A leucine on a loop, flanked by threonine and glycine, marks this site on a Streptomyces glycosyl hydrolase family 98 putative carbohydrate-binding module domain-containing protein. A 68-residue minibinder meets the site with its first and third helices. All structures and binding outcomes here are computed, not measured.

Target sequence: MGIRDSPVPEPTPTPTPTPPPKPPPPADYQLNRLEYDLLDRDGKKDEPTVRIGESSWMWQREQVRIDGKTYSHGITVNSLSRVTIDLNRACTAYDALAGVDQLTLGNRSVRFSVLGDGAQLWESPMVRRNQPPVPVHVPLNGVETLQLVVQPRGPMGAAALADWANSEITCR

Starting binder: MDPEEEQRIIDELHKLFDDYEALSEKEKKEKLKEFEKRVKELKKKYGKYPLLQLIFIEFKLYIEIEAQ

Predicted complex (target, then binder):
Amino acid sequence: MGIRDSPVPEPTPTPTPTPPPKPPPPADYQLNRLEYDLLDRDGKKDEPTVRIGESSWMWQREQVRIDGKTYSHGITVNSLSRVTIDLNRACTAYDALAGVDQLTLGNRSVRFSVLGDGAQLWESPMVRRNQPPVPVHVPLNGVETLQLVVQPRGPMGAAALADWANSEITCR
Amino acid sequence: MDPEEEQRIIDELHKLFDDYEALSEKEKKEKLKEFEKRVKELKKKYGKYPLLQLIFIEFKLYIEIEAQ
Repeated sequence: MGIRDSPVPEPTPTPTPTPPPKPPPPADYQLNRLEYDLLDRDGKKDEPTVRIGESSWMWQREQVRIDGKTYSHGITVNSLSRVTIDLNRACTAYDALAGVDQLTLGNRSVRFSVLGDGAQLWESPMVRRNQPPVPVHVPLNGVETLQLVVQPRGPMGAAALADWANSEITCR
Repeated sequence: MDPEEEQRIIDELHKLFDDYEALSEKEKKEKLKEFEKRVKELKKKYGKYPLLQLIFIEFKLYIEIEAQ
């Protein structure tokens, strides 16, 4: 038992009104997945990128541990570090959990801070190994350059490991 | 590895380091060889776990500085 097919005429070309431009979709960028600024390329960048010449080494991880608990992603940096990120789009917030990585030897203390366009936007208390991470929430409206800074308190000869755990940039 | 067992191992490594670091400078010099030997034993036992390899690198660097 078949259904009768109706012939479908070819559509006549009719000018279709151009739809309005779609707004860019919102995006969340995990710090552990950001790309580096790869040289002085001429191409346009439209996503947050790590500025290689202005950033300390960072270990981009799929898990970090702070105070005996595991977090689903993050970056690990030296206790004296700076990570510079060009946002390259309108972003609204930076969110993270800042703490001393469980792999740190010794009872090291560090301070985390967040800068936007050279101005300090947020600063932690001193944070030690085996303390819960400090919640970070920083509005980024109007910010073009984000800097994540960690500074140690104490001898500079022993490196501590600091985490920006569950770290994400929210952009529109 | 079981996350609870992993944390127990990290706690053991922390205690070993923290106990040594709390020693006076004179005692550190006297006990450096014993400390290094204990670290090597623990590395033999736990160094196969990739997550823990970094903490043993930290031990090695610390011992090199203390040996100067």

Each round makes substitutions in the baseline, meaning the best binder so far.

True or false: His14 to Phe with Glu58 to Lys would favor binding. False; predicted binding is far worse. In the baseline, His14 hydrogen-bonds to the backbone of target Gln102 and Thr104, while Glu58 rests against target Leu105. The variant cannot be placed reliably, and neither substitution can be blamed alone.

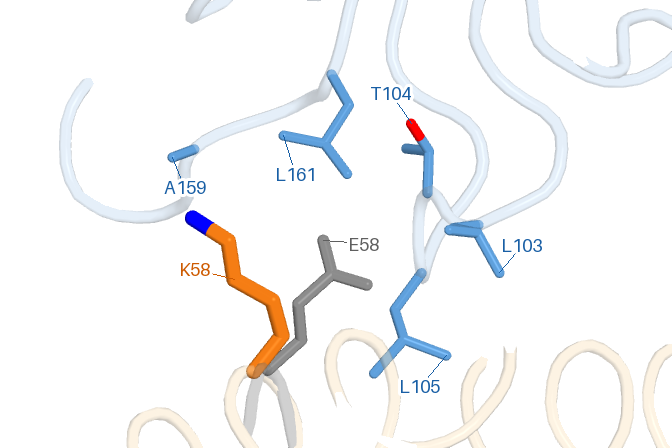
Glu58 to Lys, overlaid on the earlier pose near target Leu105 and Leu161, with the old side chain gray, the new orange and target residues blue. In every panel, a dashed line is a polar contact in that particular model; the discussion ignores those that don't recur across predictions.

Does Phe17 to His improve binding? No, it makes modelled binding much worse. The first helix's Phe17 covers target Leu105 and Gly106. A smaller, more polar ring may suit that patch poorly in this baseline, though no dependable pose confirms it.

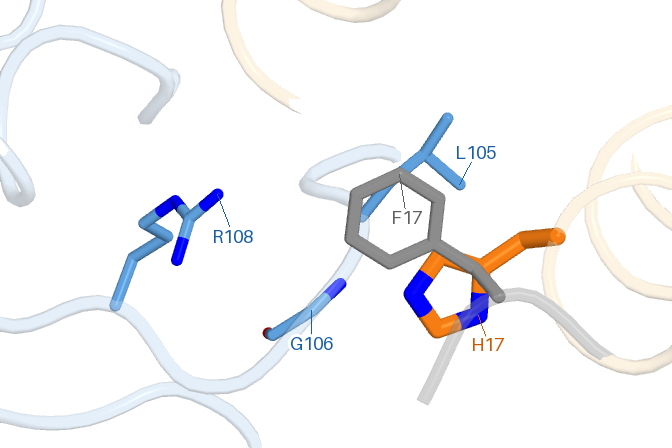
Phe17 to His beside target Leu105, Gly106 and Arg108.

Could you advise whether Ile55 to Ser weakens or strengthens the grip? It weakens the predicted grip. Ile55, on the third helix, touches target Leu103 and Leu105. Serine probably offers too little hydrophobic surface, although the variant's placement is uncertain.

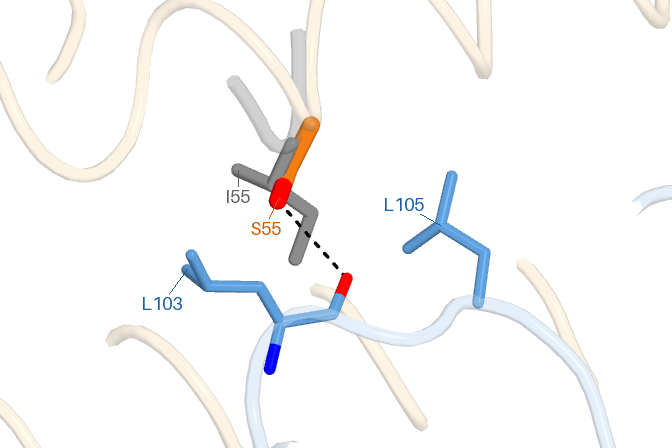
Ile55 to Ser beside target Leu103 and Leu105.

True or false: Glu6 to Gln would cost some binding. False; the computed gain is large, and this becomes the baseline. Glu6, on the first helix, only grazes target Arg65, and Gln6 has no lasting contact, so local contacts do not explain it. The pose shifts: binder His14, Leu61 and Tyr62 pick up target Leu105, Ala159 and Met156 respectively, while hydrogen bonds to target Arg65 and Gln102 disappear.

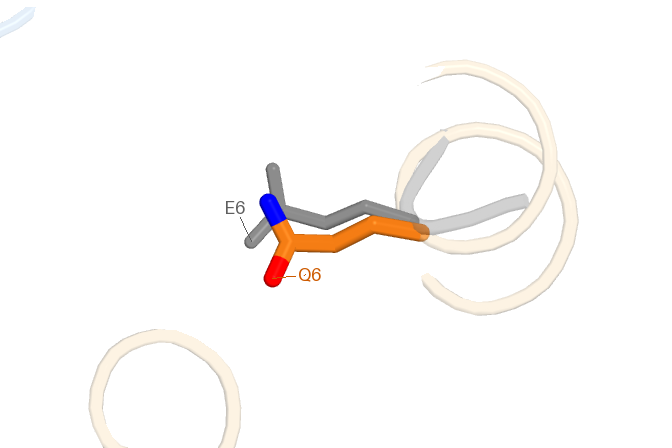
Glu6 to Gln, with the old binder overlaid on the new pose and no target residue near enough to draw.

True or false: Leu51 to Lys with Tyr62 to Phe would favor binding. False; predicted binding is about the same, and the baseline stays. The contacts of position 51 with target Leu103 and position 62 with target Met156 fade. Binder His14 gains hydrogen bonds to the target backbone and binder Leu54 gains target Leu161, which may compensate.

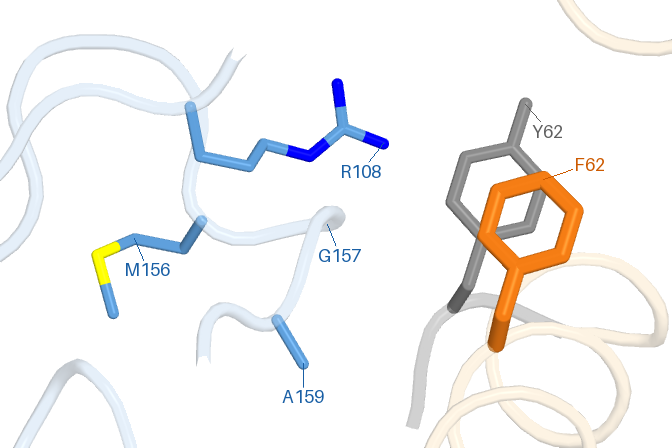
Tyr62 to Phe near target Arg108, Met156 and Gly157.

Does Glu58 to Tyr improve binding? No, predicted binding falls sharply. Glu58 lies against target Thr104, Leu105 and Leu161 and hydrogen-bonds to the Leu105 backbone. A bulky ring plausibly cannot fit there, but the variant has no trustworthy pose.

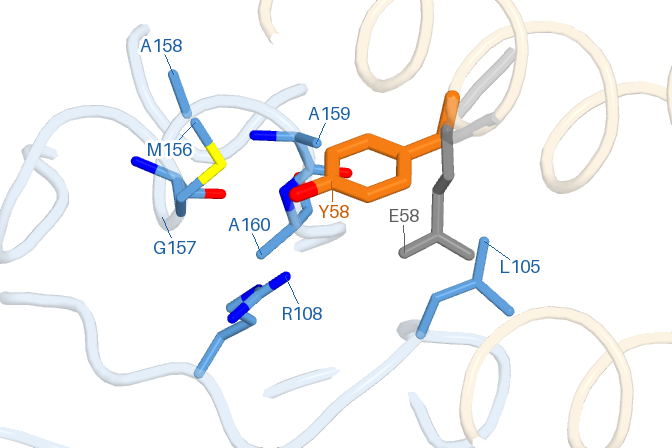
Glu58 to Tyr, overlaid on the earlier pose near target Leu105 and Ala159.

Does Phe17 to Ile with Glu66 to Leu weaken or strengthen the grip? It greatly weakens the modelled grip, leaving the pose unresolved. Glu66 merely brushes target Met156, so losing the Phe17 ring over target Leu105 and Gly106 is the likelier cause, though untested separately.

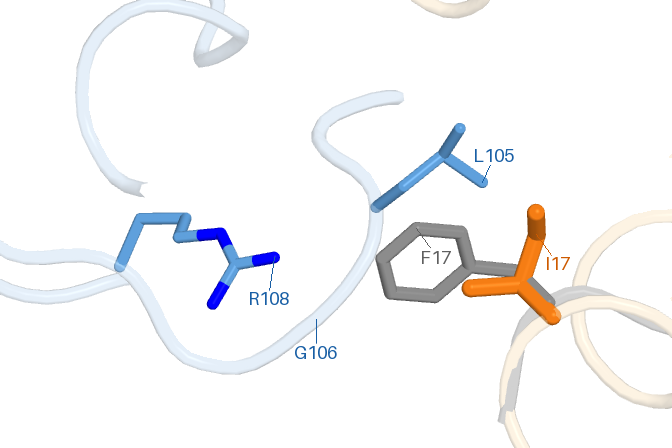
Phe17 to Ile, overlaid on the earlier pose near target Leu105 and Gly106.

True or false: Phe17 to Tyr with Leu61 to Ile would cost some binding. True, the predicted loss is large. In the baseline, Phe17 meets target Leu105 and Gly106, and Leu61 meets target Ala159. The added hydroxyl may sit badly against the loop, but paired substitutions and an uncertain pose leave that open.

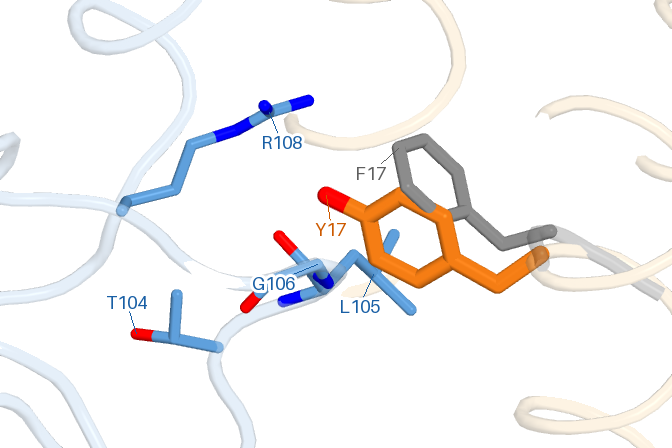
Phe17 to Tyr, overlaid on the earlier pose near target Leu105 and Gly106.

True or false: Gln53 to Arg with Glu58 to Gln would favor binding. True; predicted binding improves, and both enter the baseline. Position 53 loses contact with target Trp59. Gln58 keeps the glutamate's contacts and adds a hydrogen bond to the backbone of target Leu103. An amide can donate to a backbone carbonyl where a carboxylate cannot, which may explain the pair's gain.

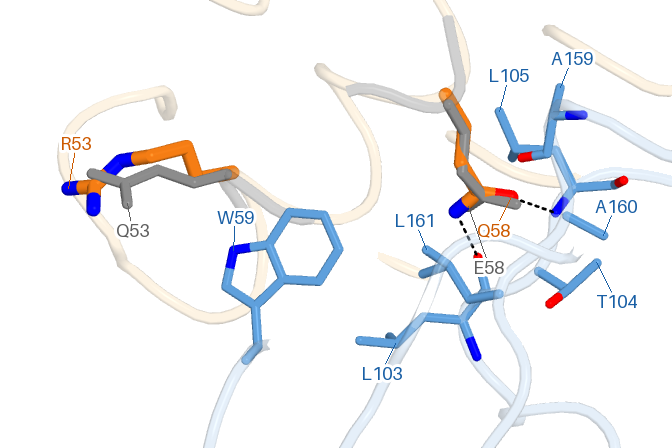
Glu58 to Gln and Gln53 to Arg with target Trp59, Leu103 and Leu105.

Does Phe17 to Asp with Glu66 to Asp improve binding? No, computed binding is far worse. Asp17 still touches target Leu105 and hydrogen-bonds to the Gly106 backbone, while position 66 loses target Met156. Binder Tyr62 gains target Leu105 and Arg108, apparently too little to offset the loss of packing and a charge beside a hydrophobic residue.

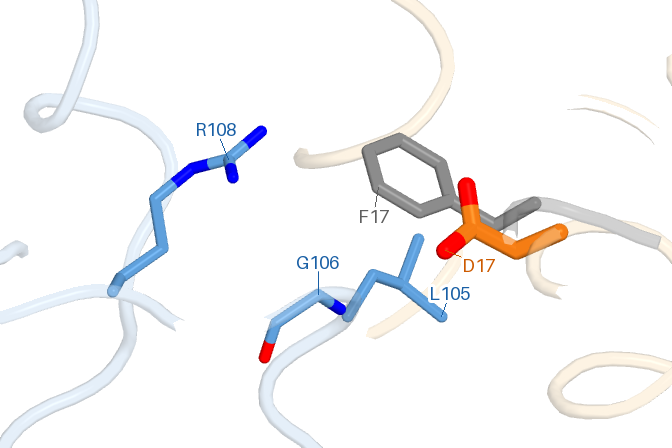
Phe17 to Asp beside target Leu105, Gly106 and Arg108.

Could you say whether Leu51 to Ile with Leu61 to Val weakens or strengthens the grip? Neither; the predicted grip is essentially unchanged, and the baseline stays. The new residues still touch target Leu103 and Ala159 respectively, suggesting that similar aliphatic side chains can serve here.

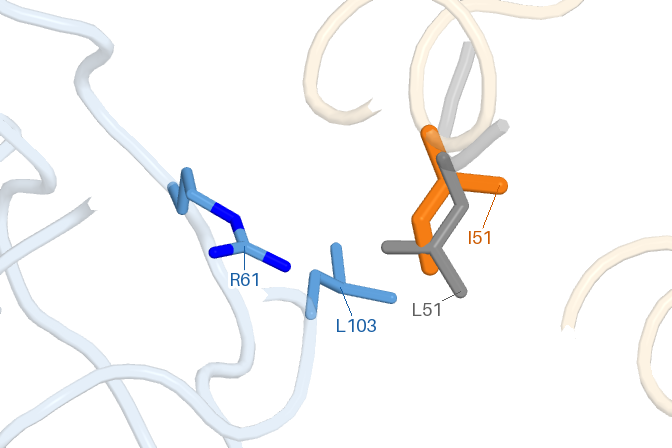
Leu51 to Ile near target Arg61 and Leu103.

True or false: Arg53 to Gln with Leu61 to Ile would cost some binding. False; modelled binding improves, and both are carried forward. Neither residue at position 53 holds a steady contact, and Ile61 meets target Ala159 as leucine does. The contacts leave this gain unexplained.

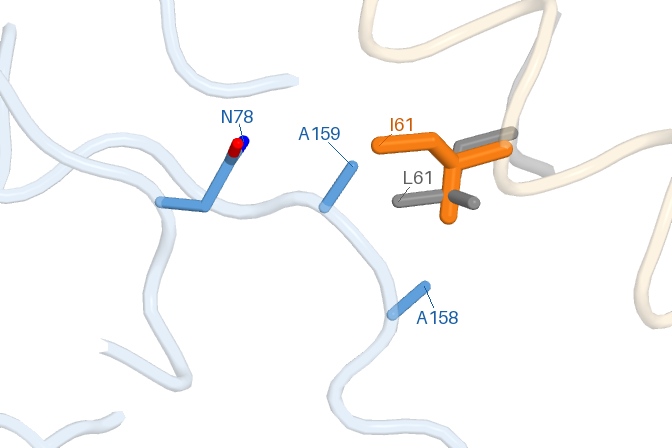
Leu61 to Ile near target Asn78, Ala158 and Ala159.

True or false: Glu21 to Tyr with Ile55 to Val would favor binding. False; the pair is predicted to disfavor it. Glu21 forms a salt bridge with target Arg108, which tyrosine hardly reaches. Val55 retains target Leu103 and Leu105 with a smaller side chain. Lost charge pairing, thinner packing or both could be responsible.

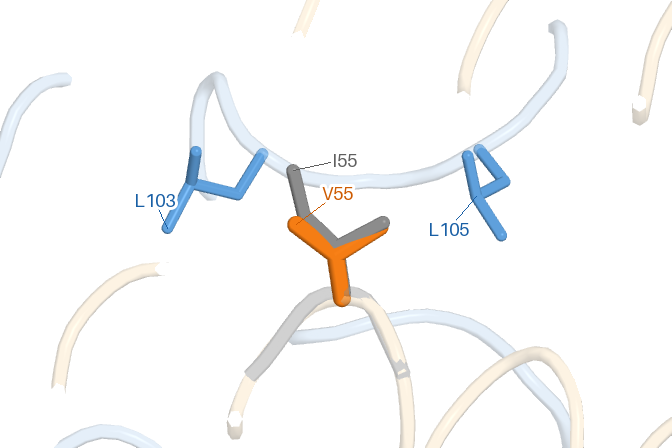
Ile55 to Val beside target Leu103 and Leu105.

Does Leu54 to Pro with Ile57 to Ala improve binding? No, predicted binding is worse. Leu54 spans target Trp59, Arg61 and Leu103, whereas proline keeps only Trp59, and position 57 loses that same tryptophan. Proline may also distort the third helix. A salt bridge gained between binder Asp18 and target Arg129 apparently cannot compensate.

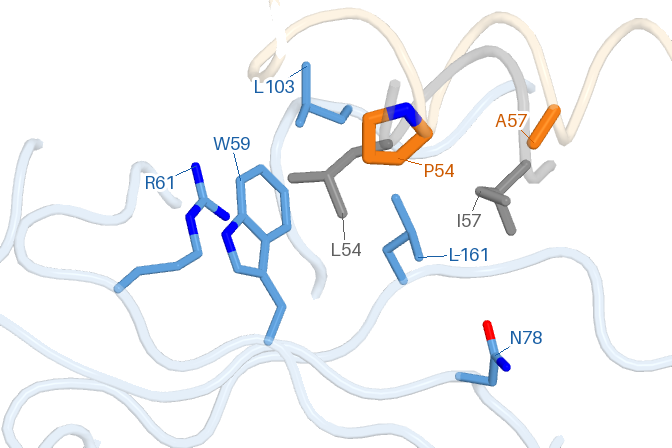
Leu54 to Pro and Ile57 to Ala near target Trp59, Arg61 and Leu103.

Would Phe17 to His with Phe59 to Leu weaken or strengthen the grip? Neither; the computed grip is about the same, and the baseline is kept. Both positions still touch target Leu105, and His17 trades contact with target Gly106 for a hydrogen bond to target Arg108. Histidine alone is very costly in the starting design, so the intervening substitutions or Leu59 may make it tolerable here.

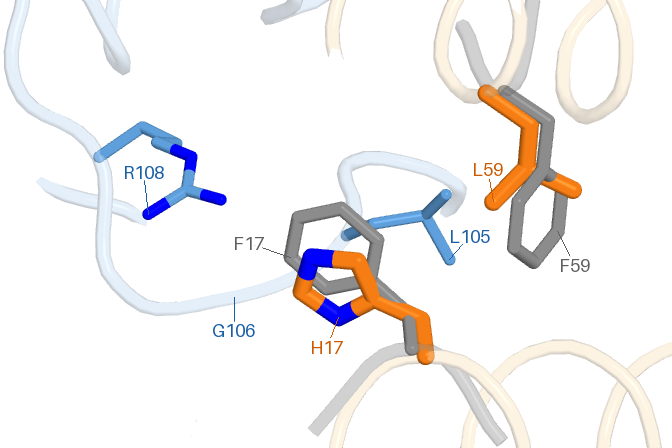
Phe17 to His and Phe59 to Leu beside target Leu105, Gly106 and Arg108.

True or false: Leu54 to Tyr with Phe59 to Gln would cost some binding. True, much predicted binding is lost. Tyr54 lies against target Trp57 and Trp59, giving up target Arg61 and Leu103. Binder Gln59 and Gln58 both lack the earlier packing against target Leu105. Uncovering the loop's leucines is a plausible cause.

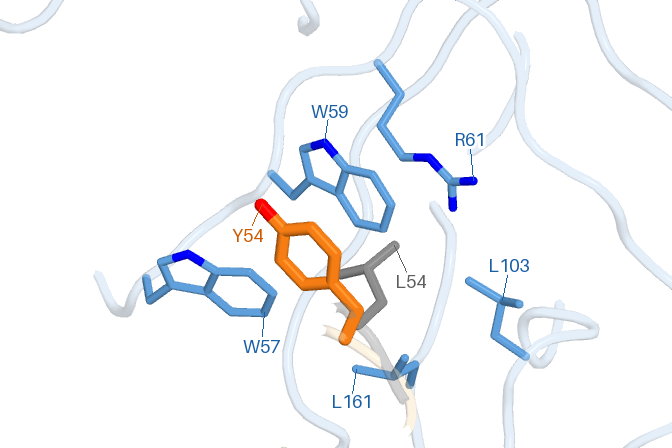
Leu54 to Tyr near target Trp57, Trp59, Arg61 and Leu103.

True or false: Ile10 to Val with His14 to Asn would favor binding. False; modelled binding is far worse. Val10 keeps target Leu103, but Asn14 exchanges histidine's packing against target Leu103 and Leu105 for a hydrogen bond to target Arg129. That points toward the lost ring, without isolating it.

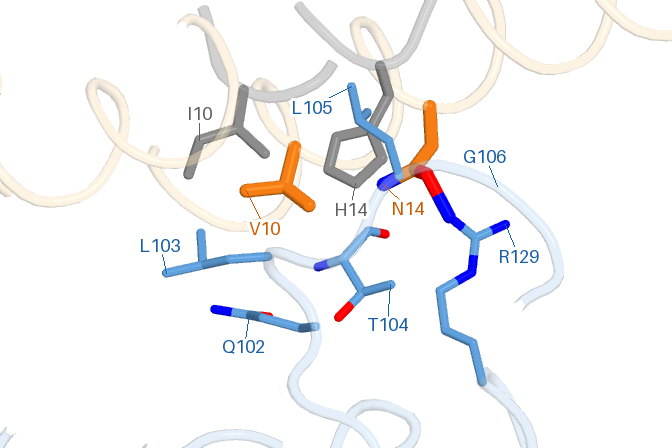
His14 to Asn and Ile10 to Val near target Leu103, Leu105 and Arg129.

Which design comes out best overall? It is the one carrying Glu6 to Gln, Glu58 to Gln and Leu61 to Ile, with position 53 back at its original glutamine. Its predicted binding is far better than the start's, and its interface is modelled with confidence.

Final binder: MDPEEQQRIIDELHKLFDDYEALSEKEKKEKLKEFEKRVKELKKKYGKYPLLQLIFIQFKIYIEIEAQ

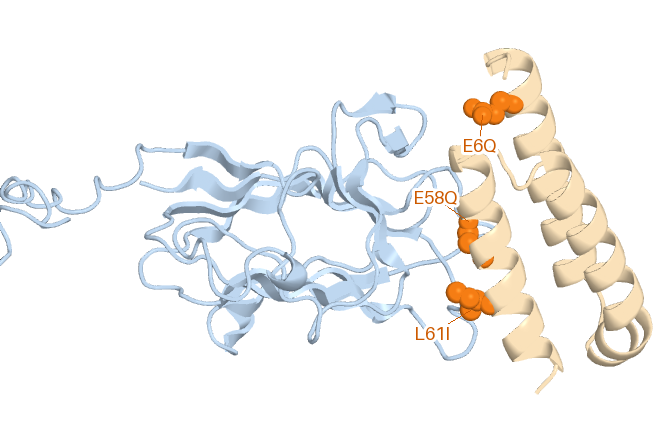
The whole final complex, with the target pale blue, the binder pale orange and side chains that differ from the start as orange spheres.

What, then, does this target want from a binder? The predictions favor a largely nonpolar cover over target Leu103 and Leu105, supplied by binder Ile10, His14, Phe17, Leu51, Leu54, Ile55 and Phe59. Within it, they favor glutamine at binder position 58, hydrogen-bonding to the loop's backbone. Around it, the best design sets Leu54 and Ile57 against target Trp59, Ile61 against target Ala159, Ile65 against target Met156 and acidic Glu21 opposite target Arg108. Glutamine is preferred to glutamate at binder position 6, despite making no steady contact.

The predictions tolerate some variation at binder positions 51 and 61, while phenylalanine is the most dependable choice at 17. They argue against serine at 55 and tyrosine at 58. From paired substitutions, and so less certainly, they also discourage replacing His14 or Glu21, or placing proline or tyrosine at 54, lysine at 58 or glutamine at 59.